A nanobody against a cyanobacterial translational repressor

An arginine projects from a helix of the target, surrounded in the starting model by a tryptophan, an isoleucine, an aspartate and another arginine from the nanobody. The target is the cytotoxic translational repressor of a toxin-antitoxin stability system from Cyanophyceae. Nothing here is measured in a lab: structures and outcomes alike are computed predictions.

Target sequence: MSIEVRYMRSFLADLRNIEDSAFQYVHNFVFVEFVEKPQLHCLPKLRQIDREGIFYRFTIDNYLIGIELKGEIVKFIRIIPMPDV

Starting nanobody: EVQLLESGGGEVQPGGSLRLSCAASGFKVSEAWMSWYRQAPGKQREWVSTIIDDGRTKYAESVKGRFTISRDNAKNTLYLQMSSLRAEDTAVYYCAKLPDVGVVTTSGGGPFYWGQGTLVTVKP

Structure prediction before any mutation:
Amino acid sequence: MSIEVRYMRSFLADLRNIEDSAFQYVHNFVFVEFVEKPQLHCLPKLRQIDREGIFYRFTIDNYLIGIELKGEIVKFIRIIPMPDV
Amino acid sequence: EVQLLESGGGEVQPGGSLRLSCAASGFKVSEAWMSWYRQAPGKQREWVSTIIDDGRTKYAESVKGRFTISRDNAKNTLYLQMSSLRAEDTAVYYCAKLPDVGVVTTSGGGPFYWGQGTLVTVKP
């Protein structure tokens, strides 16, 4: 079975507004690298954030990326900047 | 059915210019996120530039200031104007349509629609 990847409107809205250098890193990972090899262990610093094991976050550069994992579906939900200090 | 057809590649001297075109069908380029990617022999595919549905543009650091992405909504065509070309820019350039908001499947093809590519060779 293959993993289906979905992108929420909230994710695309967040992506519009990140800085250009971060756009390059997030865009390349989310739309090229992960799509070509959609394996959960490839998500950097993946951490569960709910009790039911549905919502996770991982890290690219100085950004947290929120996802939903249900069955064979990975849904990209939000991009949140991390404090740099 | 989404189709993307790149053209405009060729050989050029360092410092030269080329304009790549991507004729799109099956969707309106004005309503999509459109990107250019490139792949040099033996290297990973690399993102070059994106124009999003509201017209804002984004560029990879390696091409910023030299390449300009644009679109002609009436012709349903995406462009990449390349200038100040360097040997490092030699690659096959691909036009891509990013997935619409909502459902995207990666089974066998990924969420993007890709063209066949057009070769740009910058002579050393």
């Amino acid at each position: 079975m293959s993993i289906e990847v979905r992108y929420m409107r909230s994710f695309l809205a967040d992506l519009r507004n990140i800085e250009d250098s971060a756009f390059q890193y997030v865009h390349n990972f989310v739309f090229v690298e992960f799509v070509e090899k959609p394996q959960l262990h490839c998500l950097p610093k993946l951490r569960q954030i709910d009790r039911e094991g549905i919502f996770y976050r991982f890290t690219i550069d100085n950004y947290l990326i929120g996802i939903e994992l249900k069955g064979e579906i990975v849904k990209f939900i939000r991009i949140i900047p991390m404090p740099d200090v | 059915e989404v189709q993307l057809l790149e053209s405009g590649g060729g050989e050029v001297q360092p410092g030269g210019s080329l304009r790549l075109s991507c004729a799109a069908s099956g969707f309106k380029v004005s309503e999509a996120w459109m990107s250019w990617y490139r792949q040099a022999p033996g290297k990973q595919r690399e993102w070059v530039s994106t124009i999003i549905d509201d017209g804002r543009t984004k560029y990879a650091e390696s091409v910023k200031g030299r390449f300009t992405i644009s679109r002609d909504n009436a012709k349903n065509t995406l462009y990449l104007q390349m200038s100040s070309l360097r040997a490092e820019d030699t690659a096959v350039y691909y036009c891509a349509k990013l997935p619409d908001v909502g459902v995207v499947t990666t089974s066998g093809g990924g969420p993007f629609y890709w063209g066949q590519g057009t070769l740009v060779t910058v002579k050393p």

Numbering runs sequentially along each chain, without an antibody scheme. That target arginine, R16, lies beside a helical surface bearing L12, F23, H27 and F31, while the nanobody's CDR3 loop reaches a target strand running from E4 to Y7. Each candidate mutates the parent, the best nanobody so far.

The first candidate makes T105I and T106V in CDR3, where both threonines graze target E4 and V5. The pair is predicted to be neutral and is not kept. Binder I105 packs against target V5 and Y7 and forms a backbone hydrogen bond with V5, without net benefit.

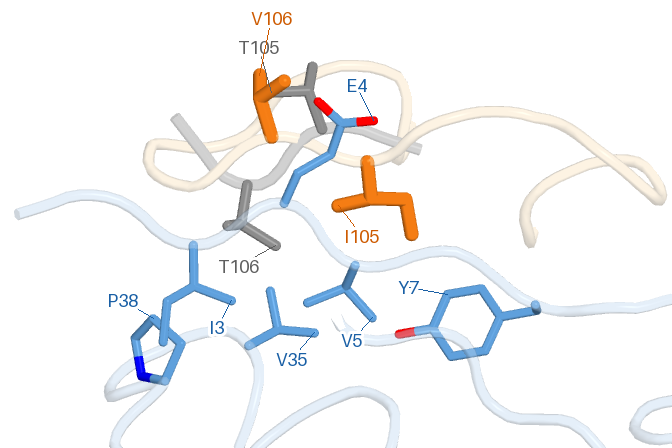
T105I and T106V near target E4, V5 and Y7, with old side chains gray, new ones orange and target residues blue. Only one of the repeated predictions is pictured each time, with dashes for its possible hydrogen bonds; the text counts only contacts that most of the models share.

K58Y and G102I come next. In CDR2, K58 forms a salt bridge with target D20, hydrogen-bonds to the R16 and I18 backbone and rests on F23; binder G102 pairs with the backbone of target Y7. The calculation disfavors this candidate. It yields no reliable pose, so lost polar contacts and crowding at the strand are only possibilities.

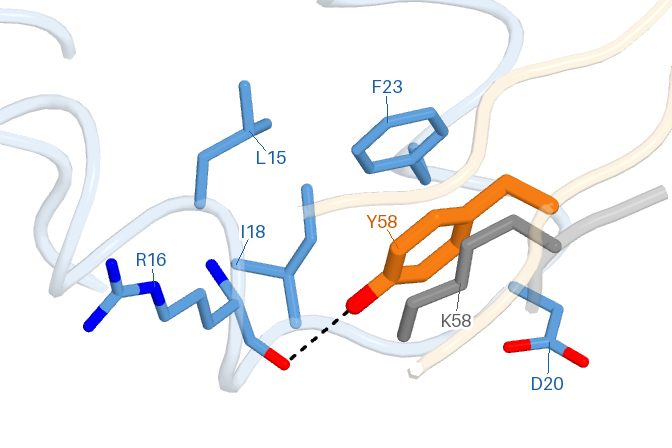
K58Y with target R16, I18, D20 and F23.

Another candidate combines K58N with D53W, replacing a salt-bridge partner of target R16, and G110F, replacing a glycine that skims target V35. It is less likely to bind, by the model. Its placement is uncertain, though removing charged partners of both R16 and D20 could be costly.

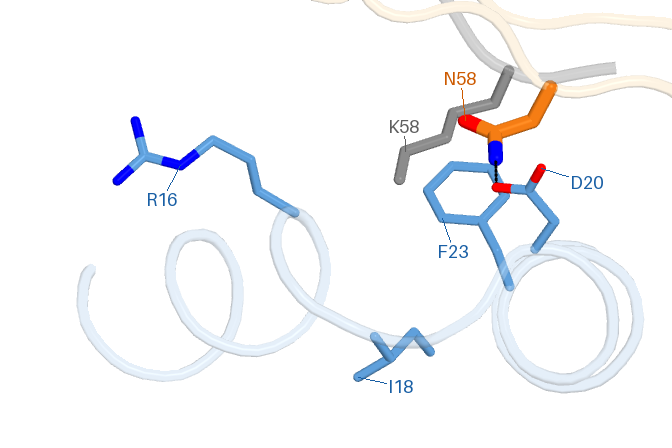
K58N with target R16, I18, D20 and F23.

T50Y enlarges a CDR2 residue lying against target F23, while T106M and S107Q alter light contacts near the target's N-terminus. The set is predicted to be deleterious. No dependable complex emerges; tyrosine may be too large for the space beside F23.

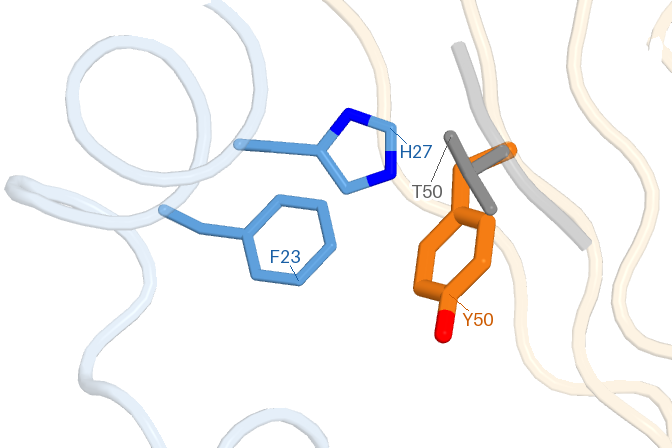
T50Y with target F23 and H27.

Still on the starting design, V104P and T105V change a valine resting on target Y7 and a threonine brushing E4 and V5. This candidate comes out ahead in the prediction and becomes the parent. P104 sits against target E4, and V105 pairs with the target V5 backbone and touches V35. Since I105 makes the same hydrogen bond without a gain, proline's stiffening of the loop may matter, though neither mutation is tested alone.

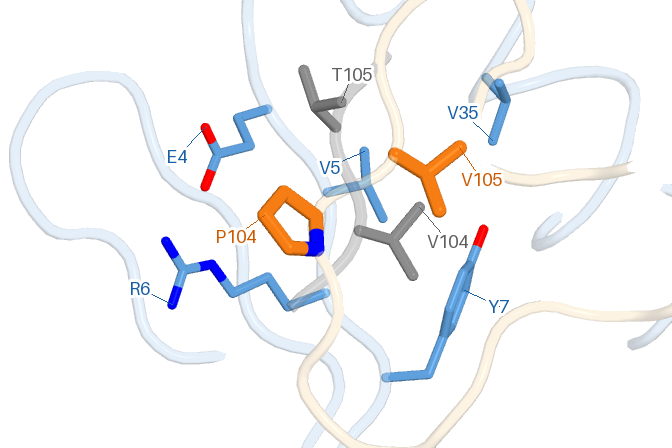
V104P and T105V with target E4, V5, Y7 and V35.

K58M changes the lysine at target D20, P99F the proline on target Y7 and F31, and V101W the valine on target M8 and R9. The prediction is essentially unchanged, and the parent stays. M58 keeps target F23, W101 keeps target R9, and F99 has no lasting contact. Binder R56 takes over the bonds to target D20 and I18, which may compensate for the missing lysine.

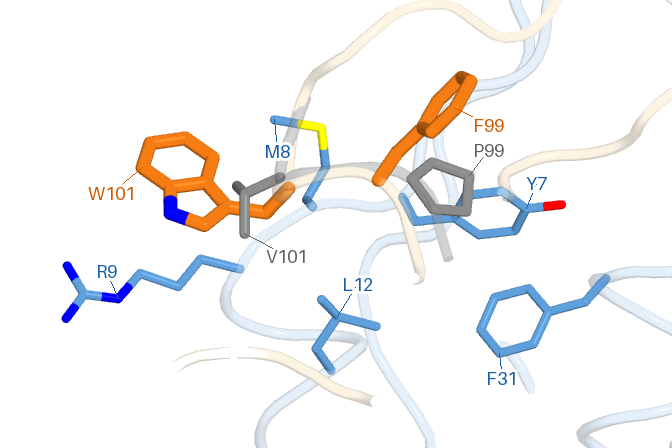
P99F and V101W with target Y7, M8, R9 and F31.

D53E and D54E lengthen the aspartates now salt-bridged to target R16, and P104Y replaces the proline on target E4. Together they are expected to hurt. E53 holds its salt bridge, but E54 hardly reaches the arginine, Y104 finds no stable partner, and binder L98 leaves target F31. Charge alone may not suffice without the right reach, and losing the proline may add to the cost.

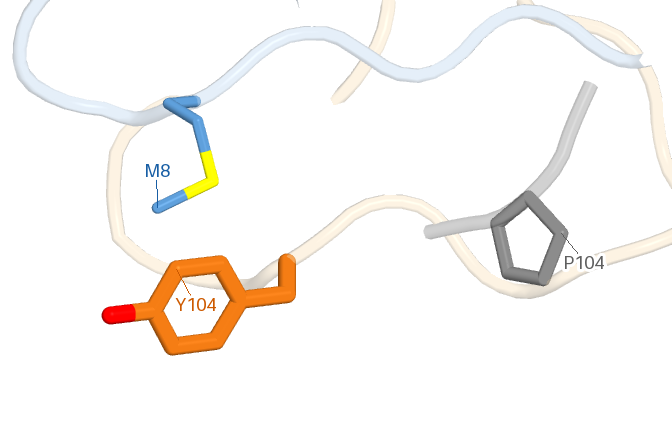
P104Y near target M8, with the old binder laid onto the new pose.

S35N in CDR1 and V103A in CDR3 alter residues that only graze the target, at H27 and at V5 and R6 respectively. The calculation favors the pair, and both are carried forward. The new side chains remain marginal, while binder V105 gains packing against target V5 and binder L98 loses target H27. These contacts do not explain the gain.

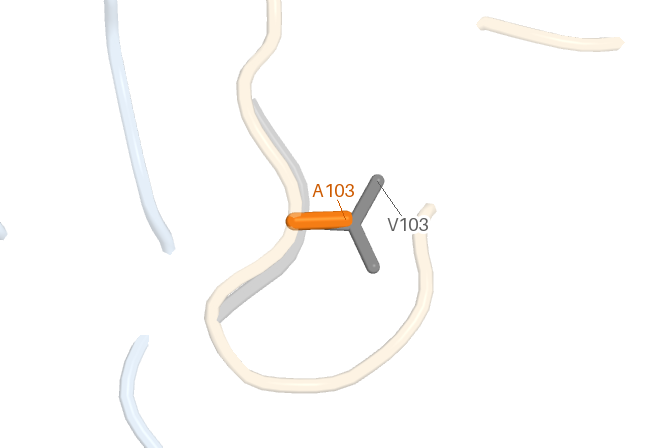
V103A, with no target residue close enough to draw.

G102E replaces the glycine paired with target Y7, A103V restores valine near target V5 and R6, and P104T replaces the proline on target E4. This candidate falls far behind in the prediction. T104 still meets E4, but E102 lacks the backbone bond to Y7. Glycine may permit a conformation that strand pairing needs, which would also fit the G102I candidate.

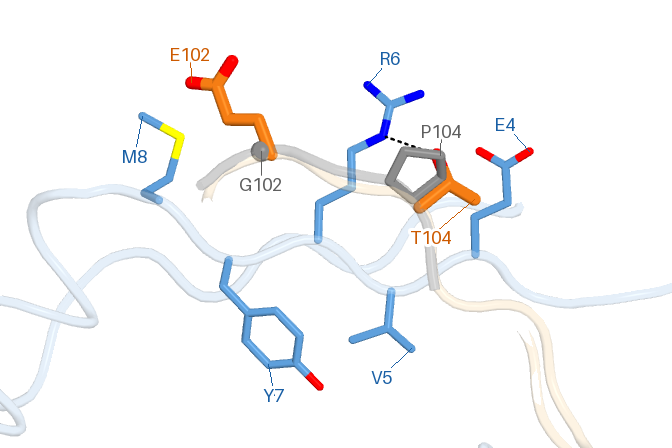
G102E and P104T along target E4 through M8.

I52T and R56T shorten residues lying against target R16, where binder R56 also bonds to the backbone and brings a like charge close. They come with G110S, at a position without steady contact. The model registers little change, so none is kept. T56 and binder D54 pack against R16 while T52 loosens; relief of repulsion may offset the lost hydrogen bond.

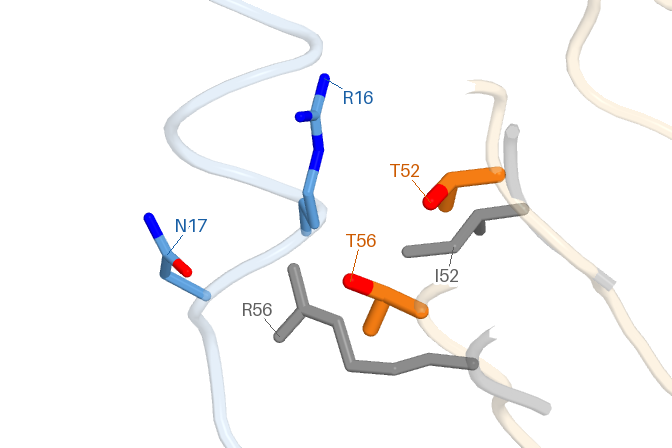
I52T and R56T with target R16 and N17.

N35S restores the serine near target H27, and P104T again replaces the proline on target E4. The result is much less likely to bind, by the model. T104 retains E4 and even hydrogen-bonds to target R6, while binder V101 loses target M8. With P104T common to both large setbacks, loop shape plausibly outweighs an added polar contact.

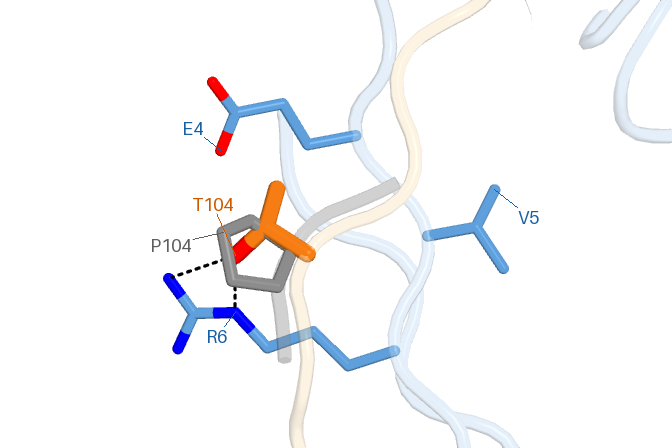
P104T with target E4, V5 and R6.

N35S is next combined with R56T, beside target R16, and P99L, at the proline on target Y7. The combination is predicted to be neutral and is set aside. The new residues have little or no target contact, but binder L98, P104 and P111 gain packing on target L12, R6 and Y7 respectively. Tolerance of N35S here points further toward P104T in the previous candidate.

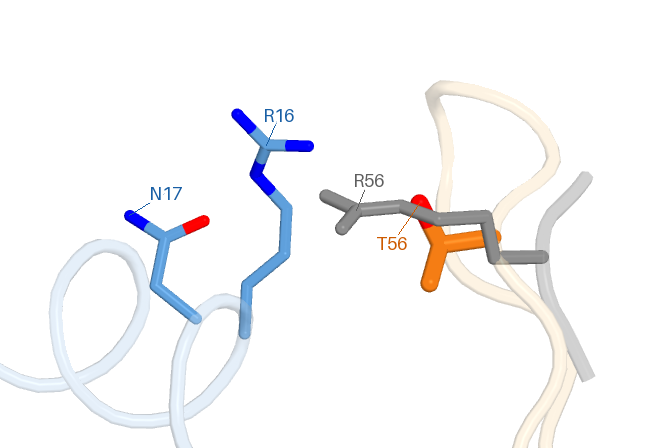
R56T with target R16 and N17.

I52T and P99L, at residues touching target R16 and Y7, now join V101P, at the valine on target M8 and R9. The three are predicted to be beneficial and enter the parent. T52 stays on target R16, L99 has no steady partner, and P101 covers target R9 and L12. Binder L98 also reaches L12, although some packing on target H27, V35 and P38 is lost. The first two mutations also appear in neutral candidates, so a loop-bracing P101 is a plausible but unisolated contributor.

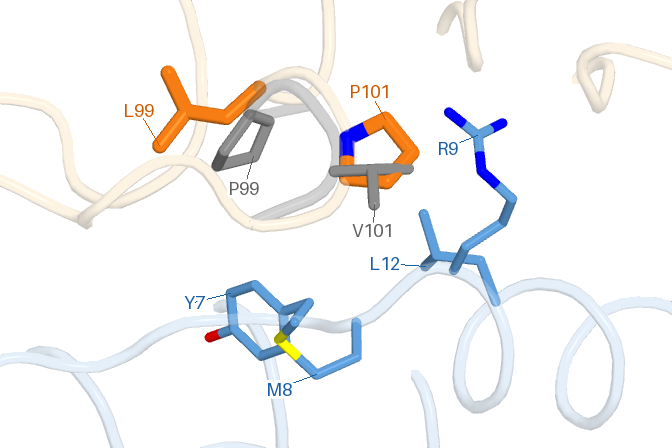
P99L and V101P with target Y7, M8, R9 and L12.

W33F shrinks the CDR1 ring spanning target L12, L15, R16 and F23. With it, P104D replaces the proline on target E4 and R6, and P111F the one on target Y7, F31 and V35. The calculation disfavors the set. Both phenylalanines keep the old partners, and F111 adds target V5 and R6. D104 forms a salt bridge with target R6 but sits near the negative E4, and binder K58 loses its salt bridge to target D20. Poorer electrostatics or a looser loop could be responsible.

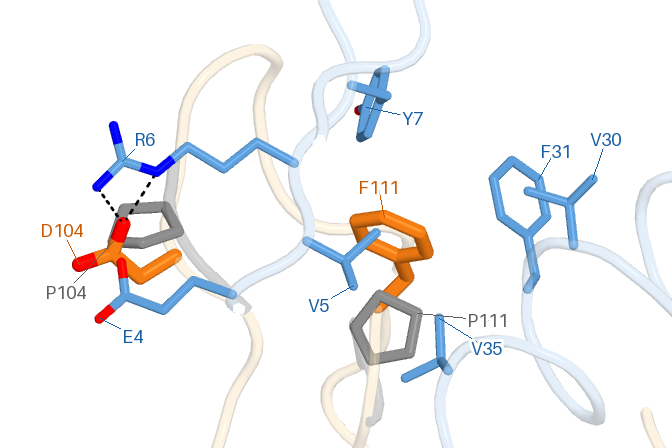
P104D and P111F with target E4, R6, Y7, F31 and V35.

T50I changes the threonine on target F23, P101D the proline on target R9 and L12, and P111K the proline on target Y7, F31 and V35. They are expected to hurt badly. The pose shifts: I50 keeps F23, but D101 scarcely meets R9, K111 disengages, and binder W33 loses F23. Charged side chains probably make poor substitutes on these largely nonpolar patches.

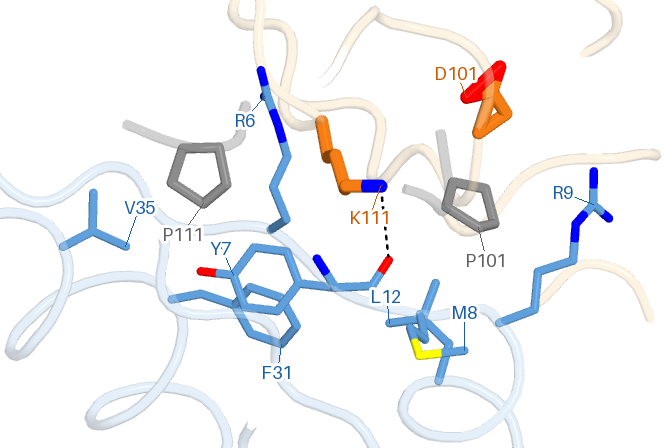
P101D and P111K with target Y7, R9, L12, F31 and V35.

W33S removes the ring spanning target L12, L15, R16 and F23, while T50N and F112Y alter residues on target F23 and F31 respectively. This candidate is strongly disfavored by the calculation. N50 and Y112 keep their partners, and Y112 adds a hydrogen bond to target H27, but S33 makes no lasting contact. Uncovering that hydrophobic patch is the likeliest cause.

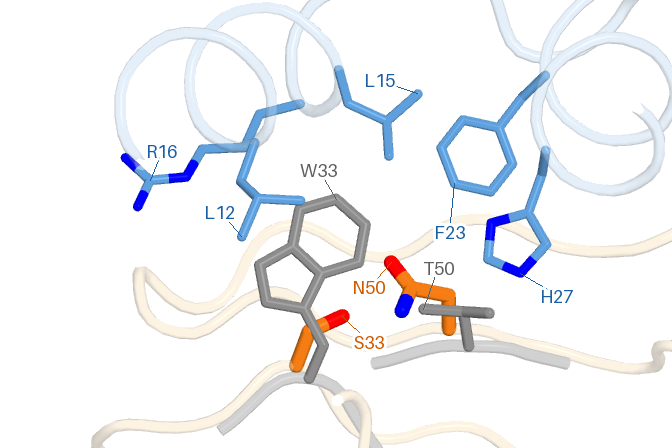
W33S and T50N with target L12, L15, R16 and F23.

The best design carries S35N, I52T, P99L, V101P, V103A, V104P and T105V. It comes out far ahead of the start in the prediction, with a confidently modelled interface.

Final nanobody: EVQLLESGGGEVQPGGSLRLSCAASGFKVSEAWMNWYRQAPGKQREWVSTITDDGRTKYAESVKGRFTISRDNAKNTLYLQMSSLRAEDTAVYYCAKLLDPGAPVTSGGGPFYWGQGTLVTVKP

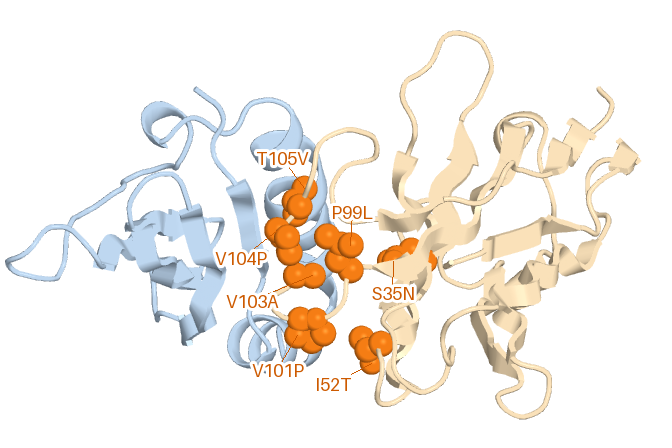
The whole final complex, target pale blue and binder pale orange, with side chains that differ from the start as orange spheres.

On the helical surface, the predictions favor a large aromatic at binder position 33 over target L12, L15, R16 and F23, supported by framework W47 and a compact T50. Binder N35 hydrogen-bonds to target H27 in the final model. Target R16 is suited by the short acids D53 and D54, and target D20 by a positive partner such as K58.

Along the strand, they favor a CDR3 that pairs backbones through G102 and V105, with prolines at 101 and 104, while nonpolar L98, P111 and F112 cover target F31. Binder positions 56 and 99 appear tolerant. Although the evidence comes from combined mutations, the predictions argue against a small residue at 33, a side chain at 102, polar replacements at 104, and charges at 101 or 111.